Engineer: The target is the biotin carboxyl carrier protein of acetyl-CoA carboxylase from Haemophilus influenzae.

Target sequence: MDIRKIKKLIELVEESGITELEVQEEEGTVRISRAAPVIAPAAVQYAAAPVVAPTPAAAPAQVPAAATTAPAASDELSGHLVRSPMVGTFYRSPSPEAKAFVEVGQSVKVGDALCIVEAMKMMNRIEADKAGVVKAILINDGNAVEFDEPLIVIE

Starting minibinder: SPENRAAFRRAQKQAAALELATKEKTLKYLQDFDAKDGLPPKKYPIKVIVDFEKIALENGFQPPP

The two are predicted to dock like this:
């Protein structure tokens, strides 16, 4: 790929405000990404799995084993737990003035929106993965949640 | 609210338009560049990922506090 083409593609990415541009050609593929913010996601996500020699054996066991994820009460774990797919901020509605997606006691189907978890530049709409009735909502609006943290119980 | 959903849908349409415009602009540039070298127009598979959060905010989507 010619350096002049690469330079223009970089300028185009910056000018258009897109996150990533990938151009495939016969000799190879050029990918230009702006997804490397300050230090955060590479440092946070990748540094937890070290850059050079990640130790996959260090699976995520370190955090949830903090015991809060396995309360012996067990009855608060009855039913299907909808968990957060990422670290972020929990929101029950798409905006502060909007109605919540669901309420306790509301019937939901697979694919219904339940809440949003917002992280940095991403808003992840959490959808029901099982049909049922919302038994409980475990996190308050505006509170931080961790990866794989239980959010909503569906029975 | 309907207003926030409308803002979200406008953002989806704008993101799709930006993706398409960027793909078209990139393709045109690459083909023009190849033409200067005397090459025929080529197909370039192009993938674009947009900053949807930025677009949503610009369209009035209000993320929860």
């Amino acid at each position: 790929m010619d350096i002049r083409k690469i330079k223009k593609l970089i300028e185009l990415v910056e000018e258009s405000g897109i996150t990533e541009l990938e151009v495939q050609e016969e000799e190879g593929t050029v990918r230009i990404s702006r997804a490397a913010p300050v230090i955060a996601p590479a440092a946070v996500q990748y540094a937890a799995a070290p850059v050079v020699a990640p130790t996959p054996a260090a699976a995520p066991a370190q955090v949830p084993a903090a015991a809060t994820t396995a309360p012996a009460a067990s009855d608060e774990l009855s039913g299907h737990l909808v968990r957060s797919p990422m670290v972020g901020t929990f929101y029950r509605s798409p905006s502060p003035e909007a109605k919540a997606f669901v309420e306790v006691g509301q019937s939901v189907k697979v694919g219904d929106a339940l809440c949003i978890v917002e992280a940095m530049k991403m808003m992840n709409r959490i959808e029901a993965d099982k049909a049922g009735v919302v038994k409980a909502i475990l996190i308050n609006d505006g509170n931080a949640v961790e990866f794989d943290e239980p959010l909503i119980v569906i029975e | 609210s309907p207003e926030n959903r409308a803002a979200f849908r406008r953002a989806q349409k704008q993101a799709a338009a930006l993706e398409l415009a960027t793909k078209e602009k990139t393709l045109k540039y690459l083909q023009d560049f190849d033409a200067k070298d005397g090459l025929p127009p080529k197909k370039y598979p192009i993938k674009v990922i947009v900053d949807f959060e930025k677009i949503a905010l610009e369209n009035g989507f209000q993320p929860p506090p």

All structures and effects on binding here are predictions, presumably reasonable, and none is a measurement.

What happens with Glu19Ile and Glu53Asp in the binder?

Analyst: The design ranks better and becomes the parent. In the first helix, Glu19 has no steady partner, whereas Ile19 rests against target Glu146, plausibly easing charge repulsion. In the second helix, the shorter Asp53 keeps target Met120 but gives up Lys121. The pose shifts, bringing binder Phe8 onto target Met86 and Met122. Neither substitution can take sole credit.

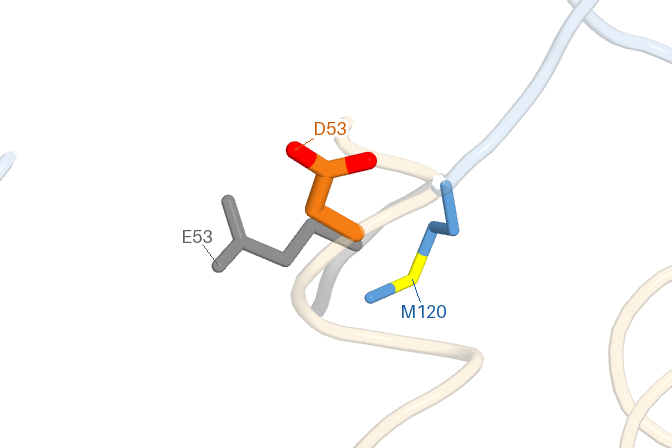
Glu53Asp near target Met120, with the old binder overlaid on the new pose, the old side chain gray, the new orange and the target blue. Dashes in these pictures mark polar contacts in a single prediction; the description keeps to bonds found in a majority of the models.

Engineer: And adding Lys25Arg, Pro45Lys and Val50Pro?

Analyst: A predicted gain, so all three carry forward. At the end of the binder's strand, position 50 trades target Ile18 for Val87. Lys45 keeps proline's backbone pairing with target Gln24, and may suit a strand better because its backbone can donate a hydrogen bond. Arg25, like the lysine before it, only grazes the target.

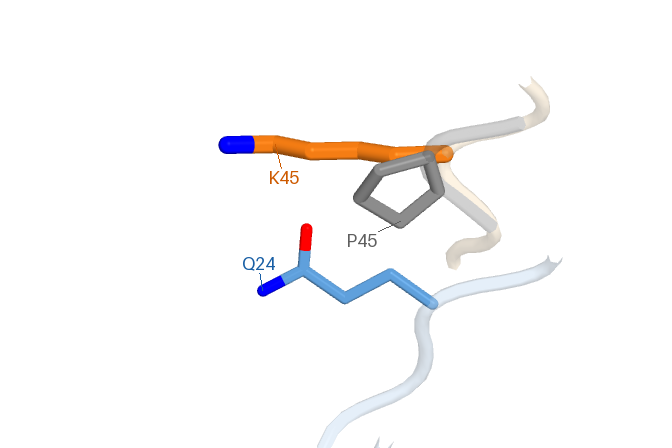
Pro45Lys beside target Gln24.

Engineer: What about Ile19Leu with Tyr44Asn?

Analyst: That ranks far worse. The binder's loop residue Tyr44 hydrogen-bonds to target Lys5 and lies against Val23 and Glu25, while the smaller asparagine hardly reaches the target. Position 19 also moves from target Glu146 to Asp148, so the lost ring may be only part of the cause.

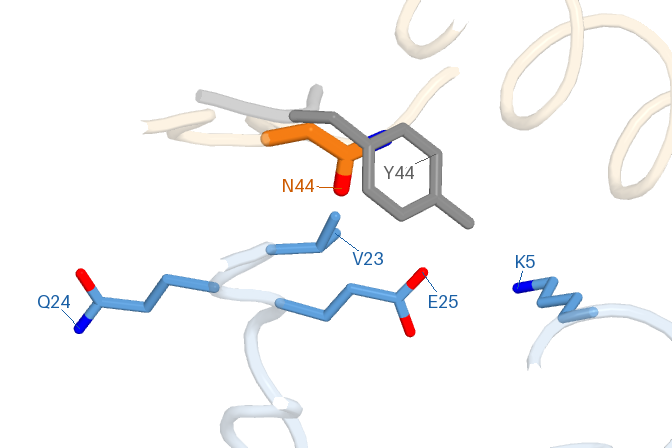
Tyr44Asn among target Lys5, Val23, Gln24 and Glu25.

Engineer: How do Thr22Met and Val48Arg fare?

Analyst: They are strongly disfavored by the calculation, which cannot place the binder reliably. In the parent, Thr22 only brushes the target, while Val48 sits against target Ile18. A long, charged arginine probably fits that nonpolar spot poorly, though methionine could also crowd the interface.

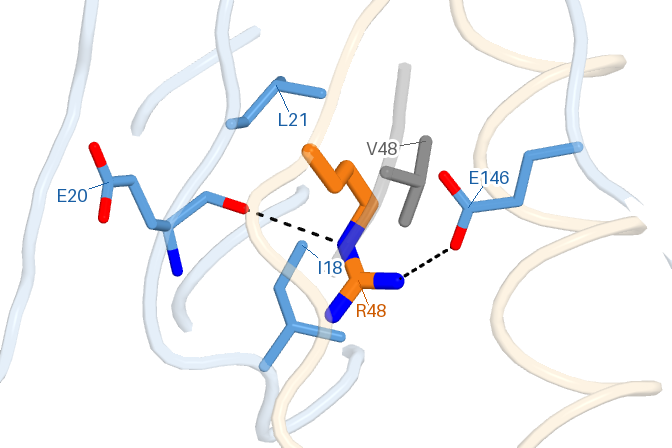
Val48Arg near target Ile18, Leu21 and Glu146, with the old binder overlaid on the new pose.

Engineer: What do Lys47Arg, Pro50Val and Asp53Glu do?

Analyst: The modelled interaction gets weaker. The strand's Lys47 forms a salt bridge with target Glu149; arginine bridges to Glu22 and Glu146 instead, but approaches the target's positive Arg31. The other substitutions restore starting residues, with Val50 leaving target Val87 and Glu53 staying on Met120.

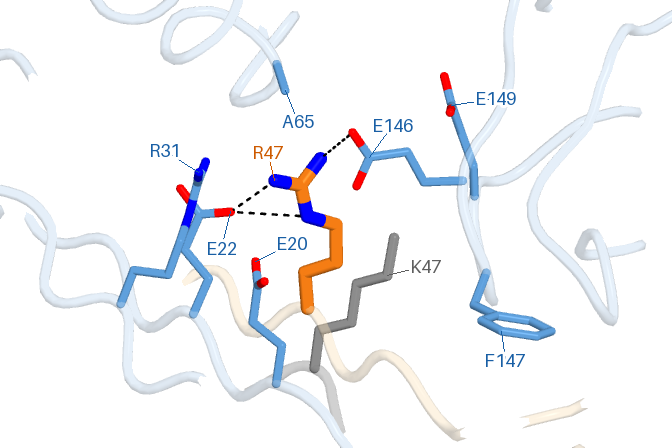
Lys47Arg amid target Glu22, Arg31, Glu146 and Glu149.

Engineer: And Asp37Leu, Val48Lys and Ile49Arg?

Analyst: A large predicted loss, with no trustworthy pose. The parent's Val48 and Ile49 hold the strand against the target, with Ile49 pairing to the backbone of target Thr19 and Glu20. Positive charges here may disrupt that fit. Leucine also cannot reproduce Asp37's salt bridge to target Arg4.

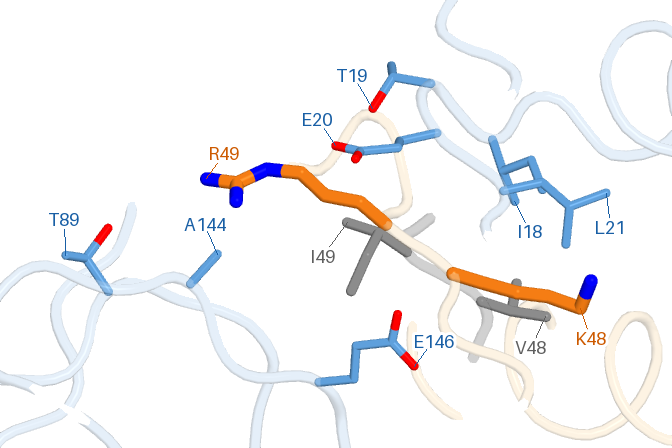
Ile49Arg and Val48Lys near target Ile18, Thr19, Glu20 and Glu146.

Engineer: Suppose the substitutions are Tyr29Phe, Pro50Ile and Pro63Leu.

Analyst: The design ranks about level, and the parent stays. Phe29 adds target Lys5 and Leu9 to its contact with Lys8, Ile50 adds Ile18, and Leu63 adds Lys121. Polar links to target Arg4 and Lys5 disappear elsewhere, perhaps offsetting the extra packing.

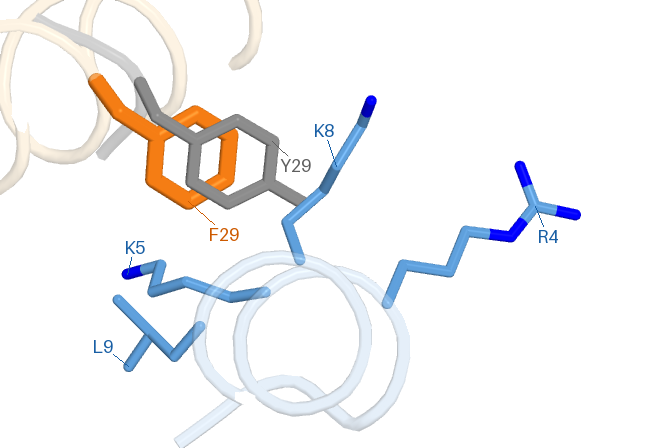
Tyr29Phe beside target Lys5, Lys8 and Leu9.

Engineer: What of Lys13Arg, Lys23Arg and Glu24Ala?

Analyst: Essentially a tie by the score, so they are not kept. Binder positions 13 and 24 have no lasting target contact before or after. Arg23 preserves lysine's salt bridge to target Glu146, suggesting that either positive side chain serves.

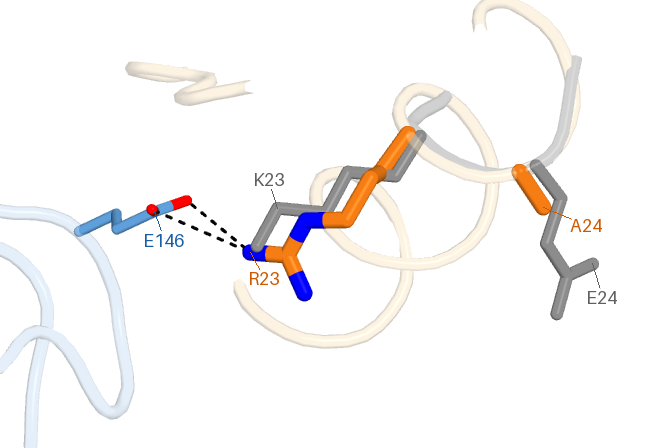
Lys23Arg and Glu24Ala with target Glu146.

Engineer: How about Ile19Tyr, Arg25Trp and Leu57Phe?

Analyst: That design is far inferior by the score. Trp25 gains packing against target Lys8 and Leu12, but Tyr19 moves from Glu146 to Phe147, and Phe57 loses leucine's hold on Met120. Binder Phe8 also leaves target Met86 and Met122. The added bulk seems to unsettle the fit around these methionines.

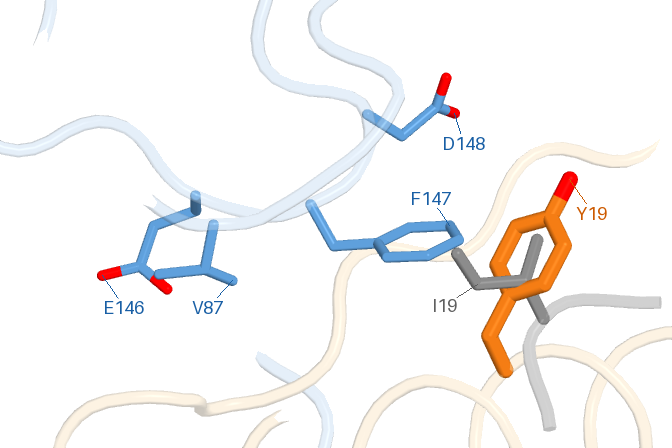
Ile19Tyr near target Val87, Glu146 and Phe147.

Engineer: And Thr26Phe, Tyr44Phe and Asp53Tyr?

Analyst: They rank worse. Phe26 reaches beyond target Leu21 to Leu12, Val13 and Ile18, and Tyr53 stays on Met120. Phe44, lacking the hydroxyl, loses the hydrogen bond to target Lys5 and also its contact with Val23. That loss may contribute, though it is not isolated.

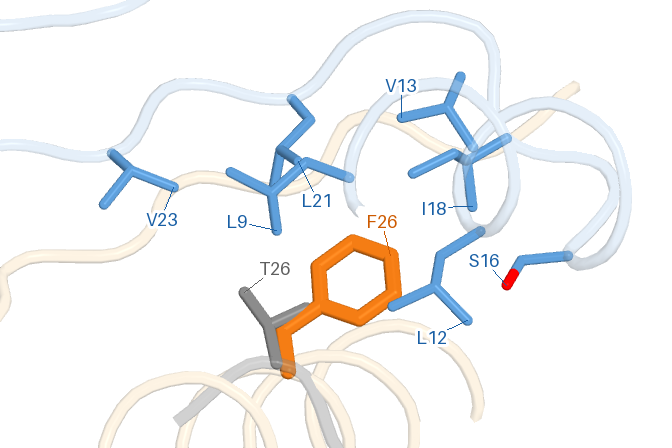
Thr26Phe among target Leu12, Val13, Ile18 and Leu21.

Engineer: What comes of Phe8Ile, Lys23Asn and Tyr44His?

Analyst: The calculation heavily disfavors them and leaves the binder's placement uncertain. Each alters a contact in the parent: Phe8 with target Met86, Ala119 and Met122, Lys23 with Glu146, and Tyr44 with Lys5, Val23 and Glu25. Which matters most is unclear.

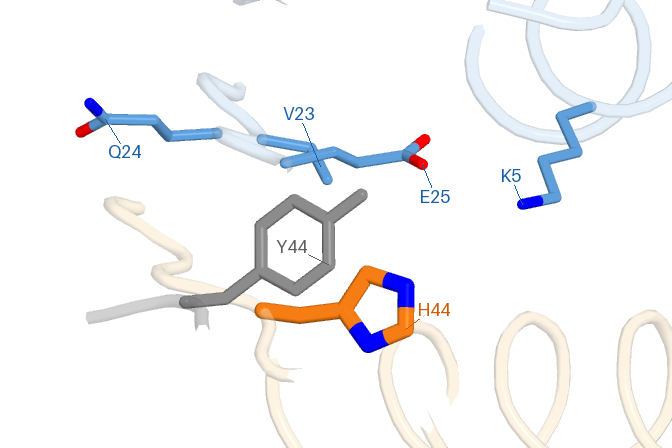
Tyr44His near target Lys5, Val23 and Glu25.

Engineer: Phe33Trp together with Lys47Phe?

Analyst: The modelled interaction becomes much weaker. Phe47 keeps the backbone pairing with target Glu22 but cannot form lysine's salt bridge to Glu149, and an uncharged ring probably suits this acidic patch poorly. Trp33 retains target Arg4 and Lys5 but loses Asp2. The pose shifts, pulling binder Phe8 off its methionine partners.

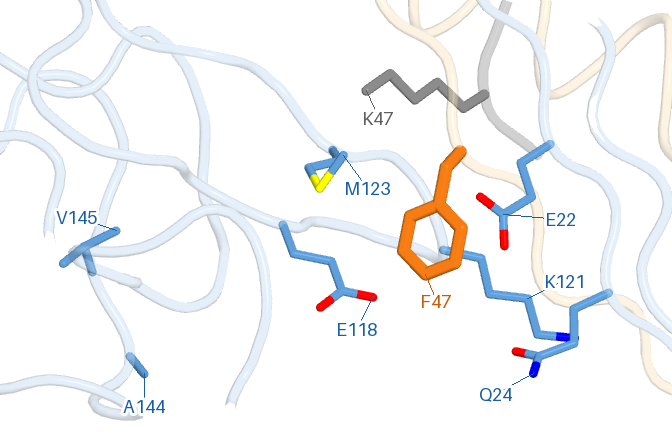
Lys47Phe near target Glu22, Met123 and Ala144.

Engineer: What if Tyr29Phe is paired with Lys45Asp?

Analyst: A slight predicted loss. Phe29 keeps target Lys8 and adds Leu9. Asp45 loses packing against target Gln24 but retains the backbone pairing, which may be why the cost is small.

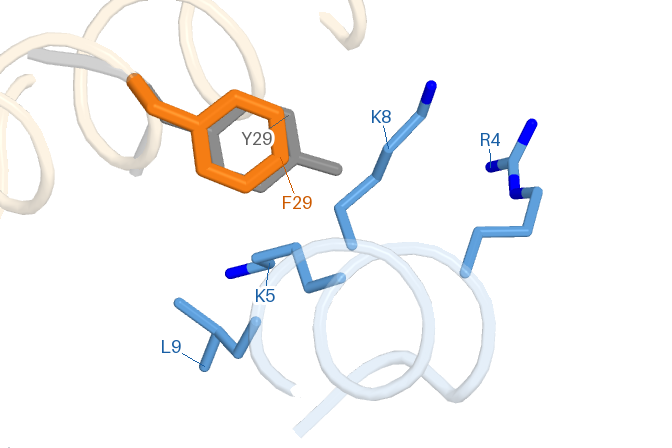
Tyr29Phe next to target Lys8 and Leu9.

Engineer: How do Tyr29Glu, Lys36Glu and Phe61Tyr compare?

Analyst: This design is superior by the score and becomes the parent. Lys36 has no steady partner, but Glu36 forms a salt bridge with target Arg4, and Glu29 stays against Lys8. Acidic side chains plausibly complement this positive target helix. In the binder's tail, Tyr61 loses target Met122 but adds a hydrogen bond to the backbone of Met120. The credit belongs to the set.

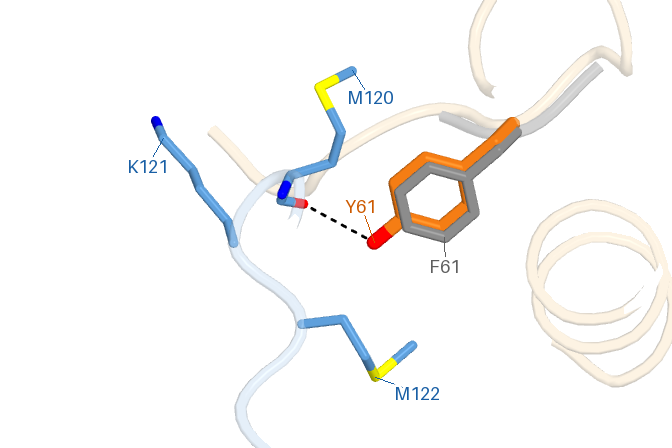
Phe61Tyr beside target Met120, Lys121 and Met122.

Engineer: From that parent, what about Phe8Trp and Ile46Asn?

Analyst: The pair is disfavored by the calculation. Trp8 keeps target Met86 and Met122 but loses Ala119. Asn46 still touches target Val23, though a polar amide is probably a poorer partner for valine than isoleucine is.

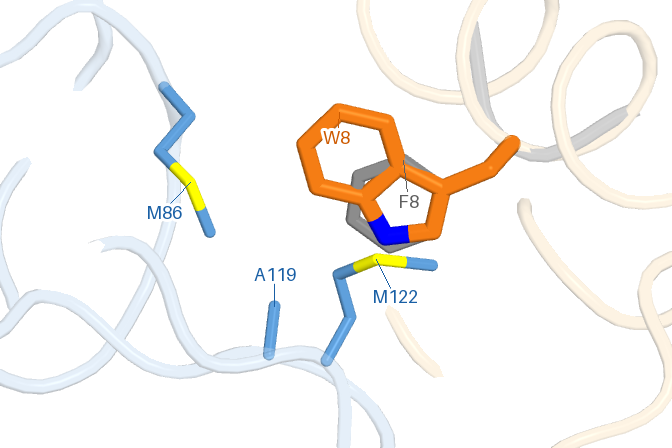
Phe8Trp with target Met86, Ala119 and Met122.

Engineer: And Thr26Ile, Phe33Ile and Asp34Glu?

Analyst: No clear predicted change, so the parent stands. These helix positions largely keep their roles: Ile26 meets target Leu12 and Leu21, Ile33 retains Arg4 and Lys5 while losing Lys8, and Glu34 preserves the salt bridge to Lys5.

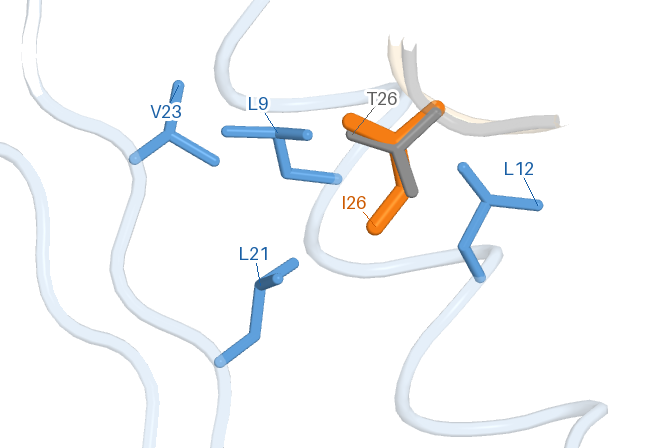
Thr26Ile near target Leu12 and Leu21.

Engineer: What happens with Lys45Thr and Asp53Trp?

Analyst: The design ranks far worse. The local contacts do not explain it, since Thr45 still pairs with target Gln24 and Trp53 still meets Met120. Elsewhere, binder Gln12 loses target Val87 and binder Ile19 loses Glu146, hinting at a wider disturbance.

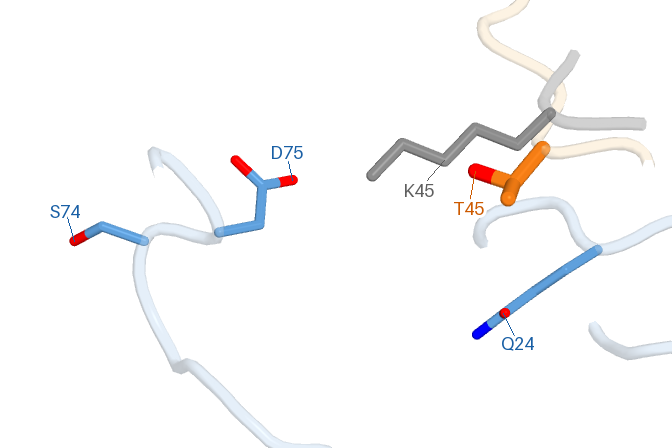
Lys45Thr near target Gln24, Ser74 and Asp75.

Engineer: Which design is best overall?

Analyst: The one carrying Glu19Ile, Lys25Arg, Tyr29Glu, Lys36Glu, Pro45Lys, Val50Pro, Glu53Asp and Phe61Tyr. It ranks far better than the start, with moderate confidence in its predicted interface.

Final sequence: SPENRAAFRRAQKQAAALILATKERTLKELQDFDAEDGLPPKKYKIKVIPDFDKIALENGYQPPP

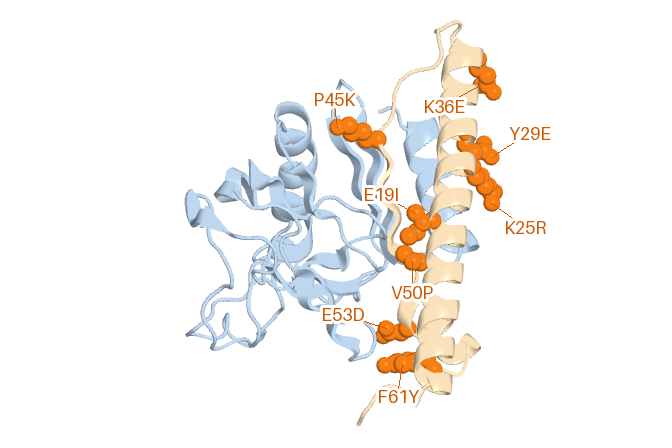
The whole final complex, with the target pale blue, the binder pale orange and side chains that differ from the start as orange spheres.

Engineer: What does this target want from a binder?

Analyst: The predictions favor three features, inferred from substitutions made in groups. The first is a binder strand, positions 45 to 50, paired with the target's backbone from Thr19 to Gln24. It does best with nonpolar Ile46, Val48 and Ile49, and with Lys47 reaching target Glu149. Just before it, binder Tyr44 supplies both a ring and a hydroxyl.

The second is a long helix with matching chemistry. Acidic binder residues 29, 34, 36 and 37 face target Arg4, Lys5 and Lys8, while positive residues 23 and 25 meet target Glu146 and Glu15. Binder Phe8 covers target Met86, Ala119 and Met122, and Ile19 rests on Glu146.

The third is a wrap around target Met120, including the binder's small Asp53, aliphatic Leu57 and hydrogen-bonding Tyr61.

The predictions disfavor designs with positive charges at binder positions 48 and 49, replacements for Tyr44 or Phe8, or aromatic rings at 19, 47, 53 and 57. Extra packing alone is no assurance of a predicted gain, especially when established contacts are lost along the way.